Scientist: What is the target, and where does the binder sit?

Colleague: It is an HxlR family transcriptional regulator from Actinomycetospora cinnamomea. The binder, a nanobody, is modelled against a mostly helical surface with adjoining loops. Every structure and binding effect here is computed rather than measured.

Scientist: The target sequence is: MHYVVGDAQCGGFQRVLEFIGRRWAGAVLLAGAEGARRFTQYRNLVPGISDRMLAQRLKELEAYGLLRREVVPSTPVLIRYTPSPNGQELIRALQPLIAWSARRLEQEPQGDDCRCAAAPSAPRDS

The starting nanobody, numbered sequentially rather than by an antibody scheme, is: EVQLVESGGGVVQPGGSLRLSCVASRIISRFFSMAWYRQTPGNQRDWLATISSRGNTIYADSVKGRFTVSRDNAKNTVYLQMNSLRPEDTALYYCRDGFFGYWGQGTLVTVSS

Co-folded model of the target and the binder:
């Protein structure tokens, strides 16, 4: 179902949902809210992301106005990405959704299947 | 309901060690990041370290290599192990949930002879 009422596929809300729904986008933004500033700190808080994808997501978040990129004049030059006021506001707006998601995880059945990802080529899951 | 309770502060000599604890609600301790901050009189709270719900960590440069953050989700507790303490580490230490932004009451660490 398209979200925008009747006329267009693009609206402010749909655009935000499509952007934050991109793989890793929300995770990278949240890492900034959790204290990450330098590239390696973001990488450490978002395990599994490639360096290329992280660089792309940081650039996109900056262009969208959710992170601010700061060049600190030092030797060597230091680059920092900090949540902007708009980024902080979006994070706060997402809190009810994230809390809802966490409650679903608590109510997940104690099933017999393993929820952990198996390593590639691992002979055993669970 | 969100409650954060820090403990483990005290007086220690330079070069010594101390482990701080932060007990949080089950939902916060299981699903959200937690962070440690410290504050000296007349200054803003300085971020020290963050641990994600899955255990990944980042540290401020001022404490990297000396402080270690960890979590025990079965006990709803996050720890800050502080080693090689210096007089400039004297401060009130706070834990903070990394998402809702709630603060604990703080626990005092004093590093002096």
């Amino acid at each position: 179902m398209h979200y925008v009422v009747g006329d267009a596929q693009c609206g402010g809300f749909q655009r935000v949902l499509e952007f934050i729904g991109r793989r890793w986008a929300g995770a990278v933004l949240l890492a900034g809210a959790e204290g990450a500033r330098r590239f390696t700190q973001y990488r450490n808080l978002v395990p599994g992301i490639s360096d290329r994808m992280l660089a792309q997501r940081l650039k996109e978040l900056e262009a969208y106005g959710l992170l601010r990129r700061e060049v600190v004049p030092s030797t060597p030059v230091l680059i920092r990405y900090t949540p902007s006021p708009n980024g902080q506001e979006l994070i706060r707006a997402l809190q009810p959704l994230i809390a809802w998601s966490a409650r679903r995880l608590e109510q997940e059945p104690q099933g017999d299947d393993c929820r952990c990802a198996a390593a590639p080529s691992a002979p055993r899951d669970s | 309901e969100v409650q954060l309770v820090e403990s483990g502060g005290g007086v220690v000599q330079p070069g010594g060690s101390l482990r701080l604890s932060c007990v949080a609600s089950r939902i916060i301790s299981r699903f959200f990041s937690m962070a440690w901050y410290r504050q000296t009189p007349g200054n803003q709270r300085d971020w020290l370290a963050t641990i994600s719900s899955r255990g990944n960590t980042i540290y401020a440069d001022s404490v990297k290599g000396r402080f270690t953050v960890s979590r025990d989700n079965a006990k709803n507790t996050v720890y800050l192990q502080m080693n090689s303490l210096r007089p400039e580490d004297t401060a009130l230490y706070y834990c903070r949930d990394g998402f809702f932004g709630y603060w604990g009451q703080g626990t005092l660490v004093t590093v002096s002879s």

The first candidate changes phenylalanine 32 to isoleucine in CDR1, plus asparagine 56 to serine and isoleucine 58 to phenylalanine in CDR2. What happens?

Colleague: Phe32 rests on target Ile98 and Ala102, Asn56 grazes the target, and Ile58 nestles against target Gly35, Ala36, Gln41 and Leu45. Predicted binding is weaker, with no reliable pose to show which substitution is responsible.

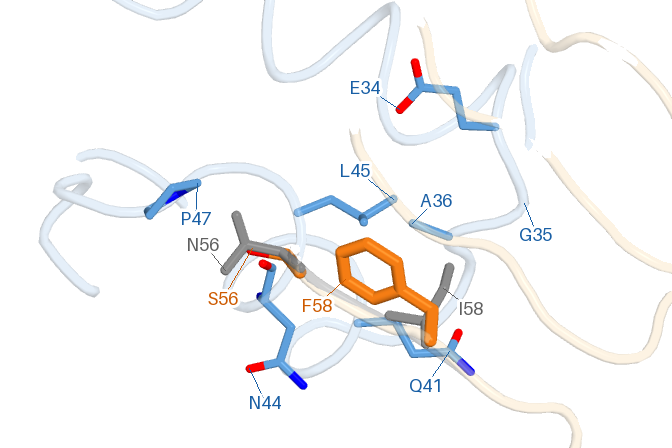
Isoleucine 58 to phenylalanine and asparagine 56 to serine, overlaid on the earlier pose near target Gln41 and Leu45, with old side chains gray, new ones orange and target residues blue. Dashes in these pictures mark polar contacts in a single prediction; some don't hold up in repeat predictions, and the text doesn't count them.

Scientist: What about isoleucine 58 to glutamate, tyrosine 59 to glycine and, in CDR3, phenylalanine 99 to histidine?

Colleague: Tyr59's backbone hydrogen-bonds to target Gln41, while Phe99 contacts target Leu30, Ile91, Gln95 and Ile98. Predicted binding is reduced and the pose uncertain. Charge may suit Ile58's largely nonpolar niche poorly.

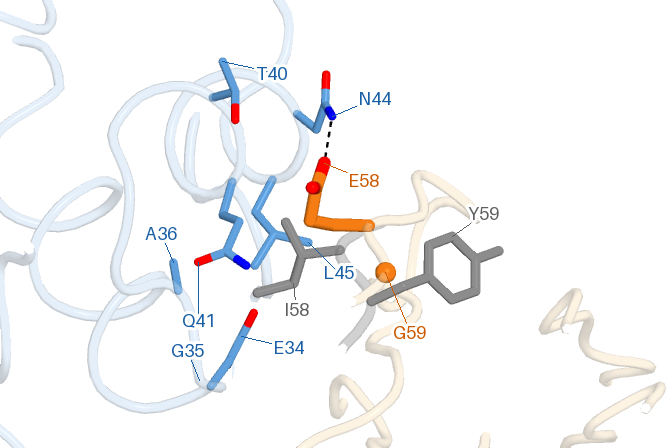
Isoleucine 58 to glutamate and tyrosine 59 to glycine, near target Gln41 and Leu45.

Scientist: And arginine 54 to isoleucine, at a CDR2 position without steady contact?

Colleague: Predicted binding is essentially unchanged, so the starting design stays. The pose shifts, Ile54 meets target Pro47, and Asn56 hydrogen-bonds to target Asn44's backbone, without evident benefit.

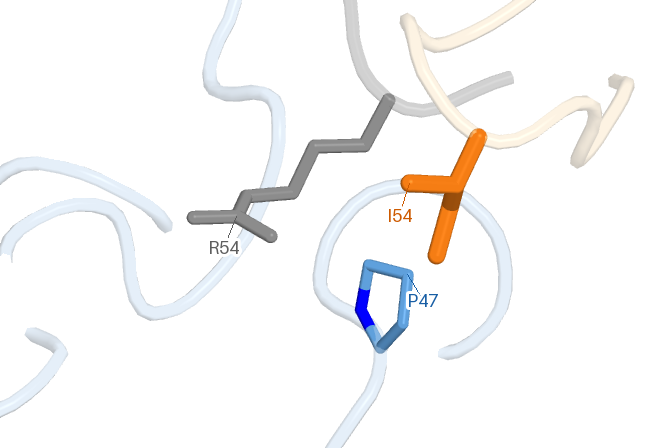
Arginine 54 to isoleucine, beside target Pro47.

Scientist: Binder Thr57 only brushes target Asn44. Does threonine 57 to asparagine matter?

Colleague: Predicted binding is about the same, and the substitution is dropped. Asparagine is just as peripheral, which probably explains it.

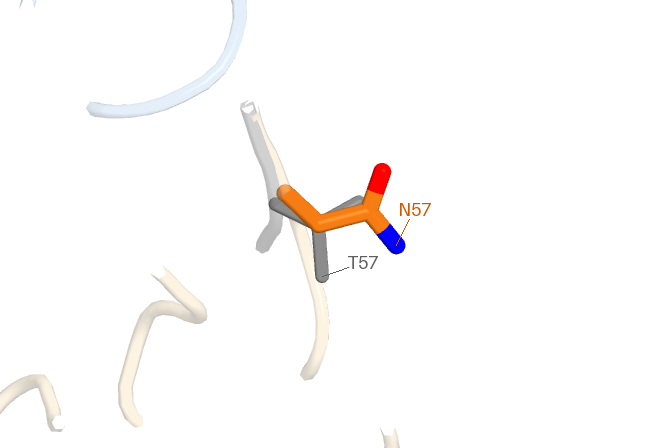
Threonine 57 to asparagine, with no target residue close enough to draw.

Scientist: How about isoleucine 27 to tyrosine, phenylalanine 99 to asparagine and phenylalanine 100 to arginine?

Colleague: Ile27 in CDR1 grazes target Glu106, and both CDR3 phenylalanines lean on target Gln95. Predicted binding is improved, making this the running best. Tyr27 hydrogen-bonds to target Ala99's backbone and lies against Ala102, Arg103 and Glu106. That may outweigh the lost CDR3 packing, though no substitution is isolated.

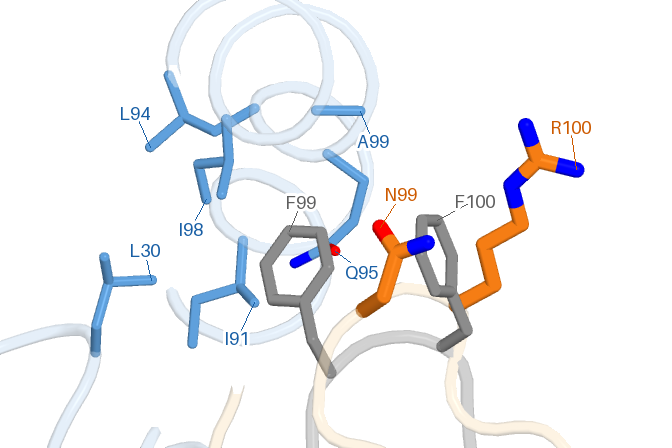
Phenylalanine 99 to asparagine and phenylalanine 100 to arginine, near target Gln95 and Ile98.

Scientist: Next come arginine 30 to glutamate, asparagine 56 to tyrosine and isoleucine 58 to tyrosine.

Colleague: Arg30 in CDR1 forms a salt bridge with target Asp112, and the other two border target Leu45. Predicted binding is much weaker, and no dependable pose emerges. Charge repulsion and crowding are both plausible.

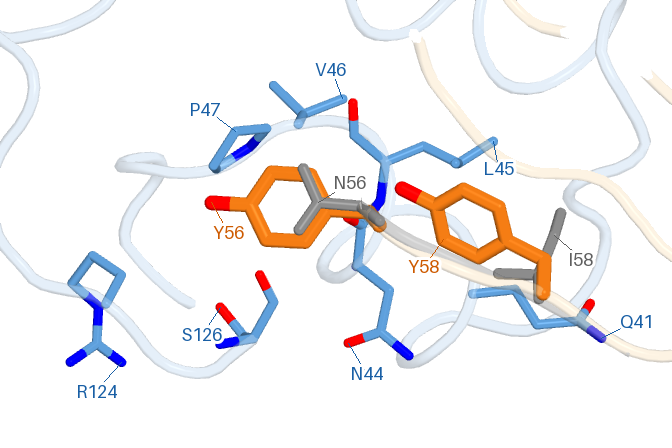
Isoleucine 58 to tyrosine and asparagine 56 to tyrosine, overlaid on the earlier pose near target Asn44 and Leu45.

Scientist: What of phenylalanine 31 to leucine, serine 33 to lysine and isoleucine 58 to glutamate?

Colleague: In CDR1, Phe31 touches target Ala102, Leu105 and Glu106, and Ser33 hydrogen-bonds to target Glu34. This candidate is predicted to weaken binding sharply. Its placement is unclear, but burying two new charges could be costly.

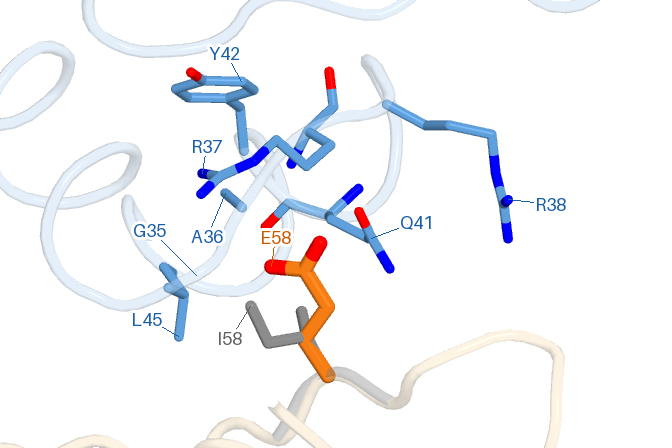
Isoleucine 58 to glutamate, overlaid on the earlier pose near target Ala36 and Gln41.

Scientist: And phenylalanine 31 to serine, threonine 50 to aspartate and tyrosine 59 to phenylalanine?

Colleague: Thr50 in CDR2 hydrogen-bonds to target Glu34's backbone, and Phe31 and Tyr59 have their earlier contacts. Predicted binding is greatly reduced, with no trustworthy pose. Aspartate might repel Glu34, and serine offers little packing surface.

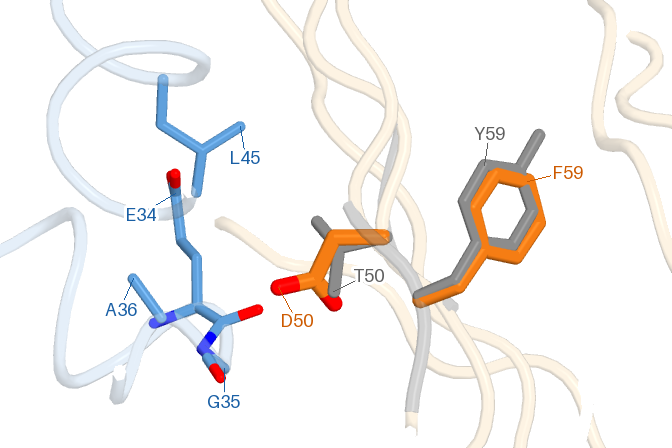
Threonine 50 to aspartate and tyrosine 59 to phenylalanine, overlaid on the earlier pose near target Glu34.

Scientist: What about phenylalanine 31 to tryptophan, arginine 54 to glutamate and asparagine 99 to aspartate?

Colleague: Unlike the well-packed Phe31, Arg54 only skims target Pro47 and Cys114, and Asn99 target Gln95 and Ala99. Predicted binding is far weaker. Without a credible pose, added bulk and negative charge are only suspects.

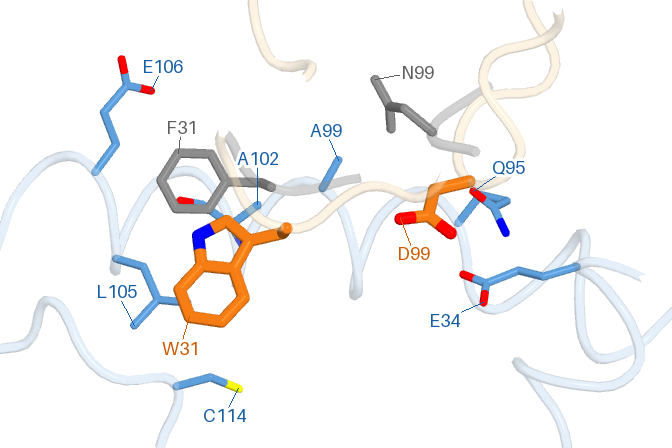
Phenylalanine 31 to tryptophan and asparagine 99 to aspartate, overlaid on the earlier pose near target Gln95 and Ala102.

Scientist: And isoleucine 58 to leucine alone, in its niche by target Gly35 and Leu45?

Colleague: It is predicted to weaken binding greatly, leaving the pose unresolved. Leucine matches isoleucine in size and greasiness, so the niche probably depends on where the side chain branches.

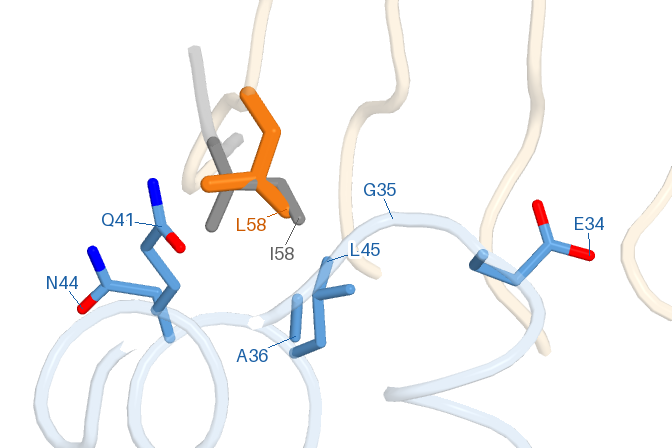
Isoleucine 58 to leucine, among target Gly35, Ala36, Gln41 and Leu45.

Scientist: Arg96 in CDR3 has no steady target contact. What does arginine 96 to lysine do?

Colleague: Predicted binding is effectively unchanged, so the running best stands. The pose shifts and Lys96 brushes target Ala33, apparently too lightly to matter.

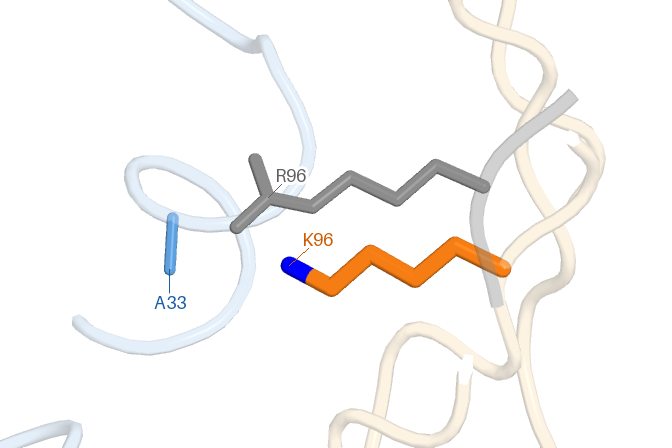
Arginine 96 to lysine, near target Ala33.

Scientist: Suppose isoleucine 28 to leucine, in CDR1, joins arginine 54 to isoleucine and arginine 96 to lysine?

Colleague: Of those, only Arg54 even grazes the target. Predicted binding is much stronger, and all three enter the running best. Ile54 rests on target Pro47, while Leu28 and Lys96 make no steady contact. Asn56 hydrogen-bonds to target Asn44's backbone, and Gly98's backbone to target Gln95, though Tyr27 loses its hydrogen bond and some packing. Two of these substitutions look neutral separately, so the gain may come from Leu28 or from the combination reseating the binder.

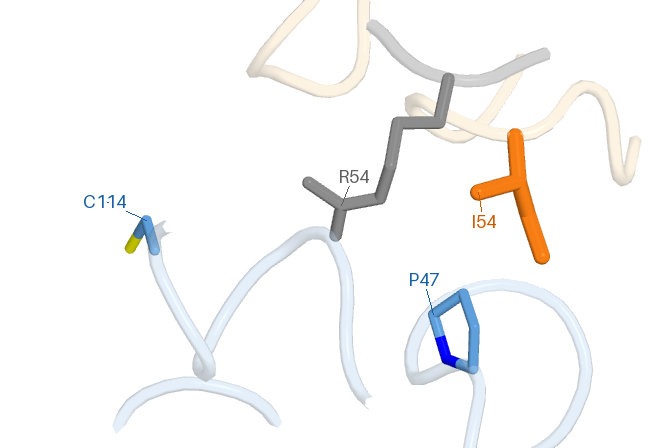
Arginine 54 to isoleucine, near target Pro47 and Cys114.

Scientist: How do isoleucine 58 to tyrosine, asparagine 99 to phenylalanine and arginine 100 to tyrosine fare?

Colleague: Ile58 fills its niche, Asn99 makes glancing contacts, and Arg100 now lies on target Ile98 and Ala99. Predicted binding is sharply reduced, with no convincing pose. Losing Ile58 could suffice, though the CDR3 changes may contribute.

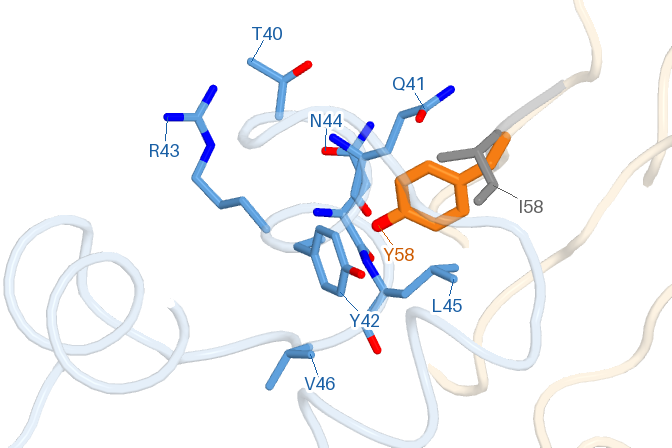
Isoleucine 58 to tyrosine, overlaid on the earlier pose near target Gln41 and Leu45.

Scientist: Binder Ser33 now only skims target Glu34. What about serine 33 to leucine?

Colleague: That is predicted to strengthen binding greatly, and it joins the running best. Leu33 presses against target Glu34 and Leu45, probably filling space that serine leaves open. Leu28 now reaches target Ala102 and Glu106, and framework Tyr37 hydrogen-bonds to target Glu34. Meanwhile Phe31 leaves target Leu105, and Asp61 loses its salt bridge to target Arg38.

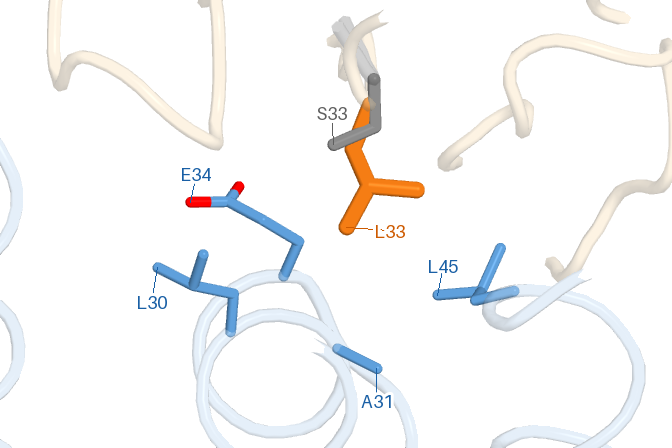
Serine 33 to leucine, near target Glu34 and Leu45.

Scientist: And isoleucine 58 to histidine, arginine 100 to leucine and glycine 101 to glutamine?

Colleague: Ile58 and Arg100 pack as before, and Gly101 in CDR3 brushes target Gln95. Predicted binding is much weaker and the placement doubtful. Histidine's polar ring may fit Ile58's niche badly, but its effect is not isolated.

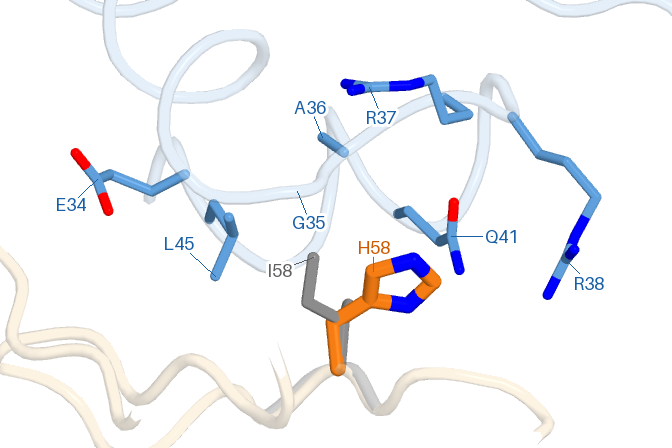
Isoleucine 58 to histidine, overlaid on the earlier pose near target Ala36 and Gln41.

Scientist: What about glycine 98 to isoleucine, where the CDR3 backbone hydrogen-bonds to target Gln95?

Colleague: Predicted binding is greatly reduced, with no reliable pose. A branched side chain may clash, or prevent a backbone shape that glycine allows.

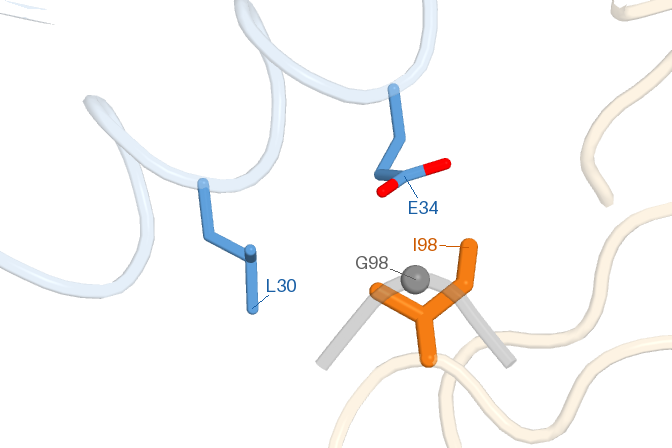
Glycine 98 to isoleucine, near target Leu30 and Glu34.

Scientist: Which design is best overall?

Colleague: The one carrying Tyr27, Leu28, Leu33, Ile54, Lys96, Asn99 and Arg100. Its predicted binding is far stronger than the starting design's, and its interface is confidently modelled. Its sequence is: EVQLVESGGGVVQPGGSLRLSCVASRYLSRFFLMAWYRQTPGNQRDWLATISSIGNTIYADSVKGRFTVSRDNAKNTVYLQMNSLRPEDTALYYCKDGNRGYWGQGTLVTVSS

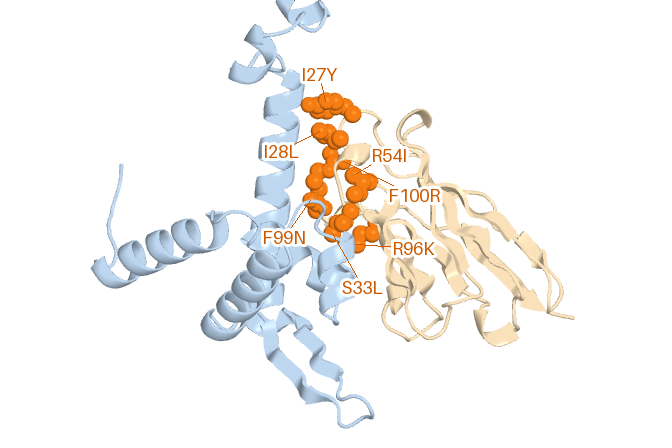
The final complex, with the target pale blue, the binder pale orange and side chains differing from the start as orange spheres.

Scientist: So what does this target want from a binder?

Colleague: The predictions favor snug aliphatic packing around target Leu45, from binder Ile58 and Leu33, both supported by single substitutions. Target Glu34 takes polar partners: a salt bridge from Lys96, a hydrogen bond from Tyr37, and bonds to its backbone from Trp47 and Thr50. Nearby, nonpolar Ile54 covers target Pro47, and Asn56 bonds to target Asn44's backbone.

Along the target's helix from Gln95 to Glu106, the models favor a tiny Gly98 on the binder, with Arg100, Leu28 and Tyr27 supplying packing, although their individual worth is uncertain. They disfavor bulk at binder position 98 and replacing Ile58, even with leucine. Acidic residues at binder positions 30, 50, 54 and 99 also look risky, but that evidence comes only from combined substitutions.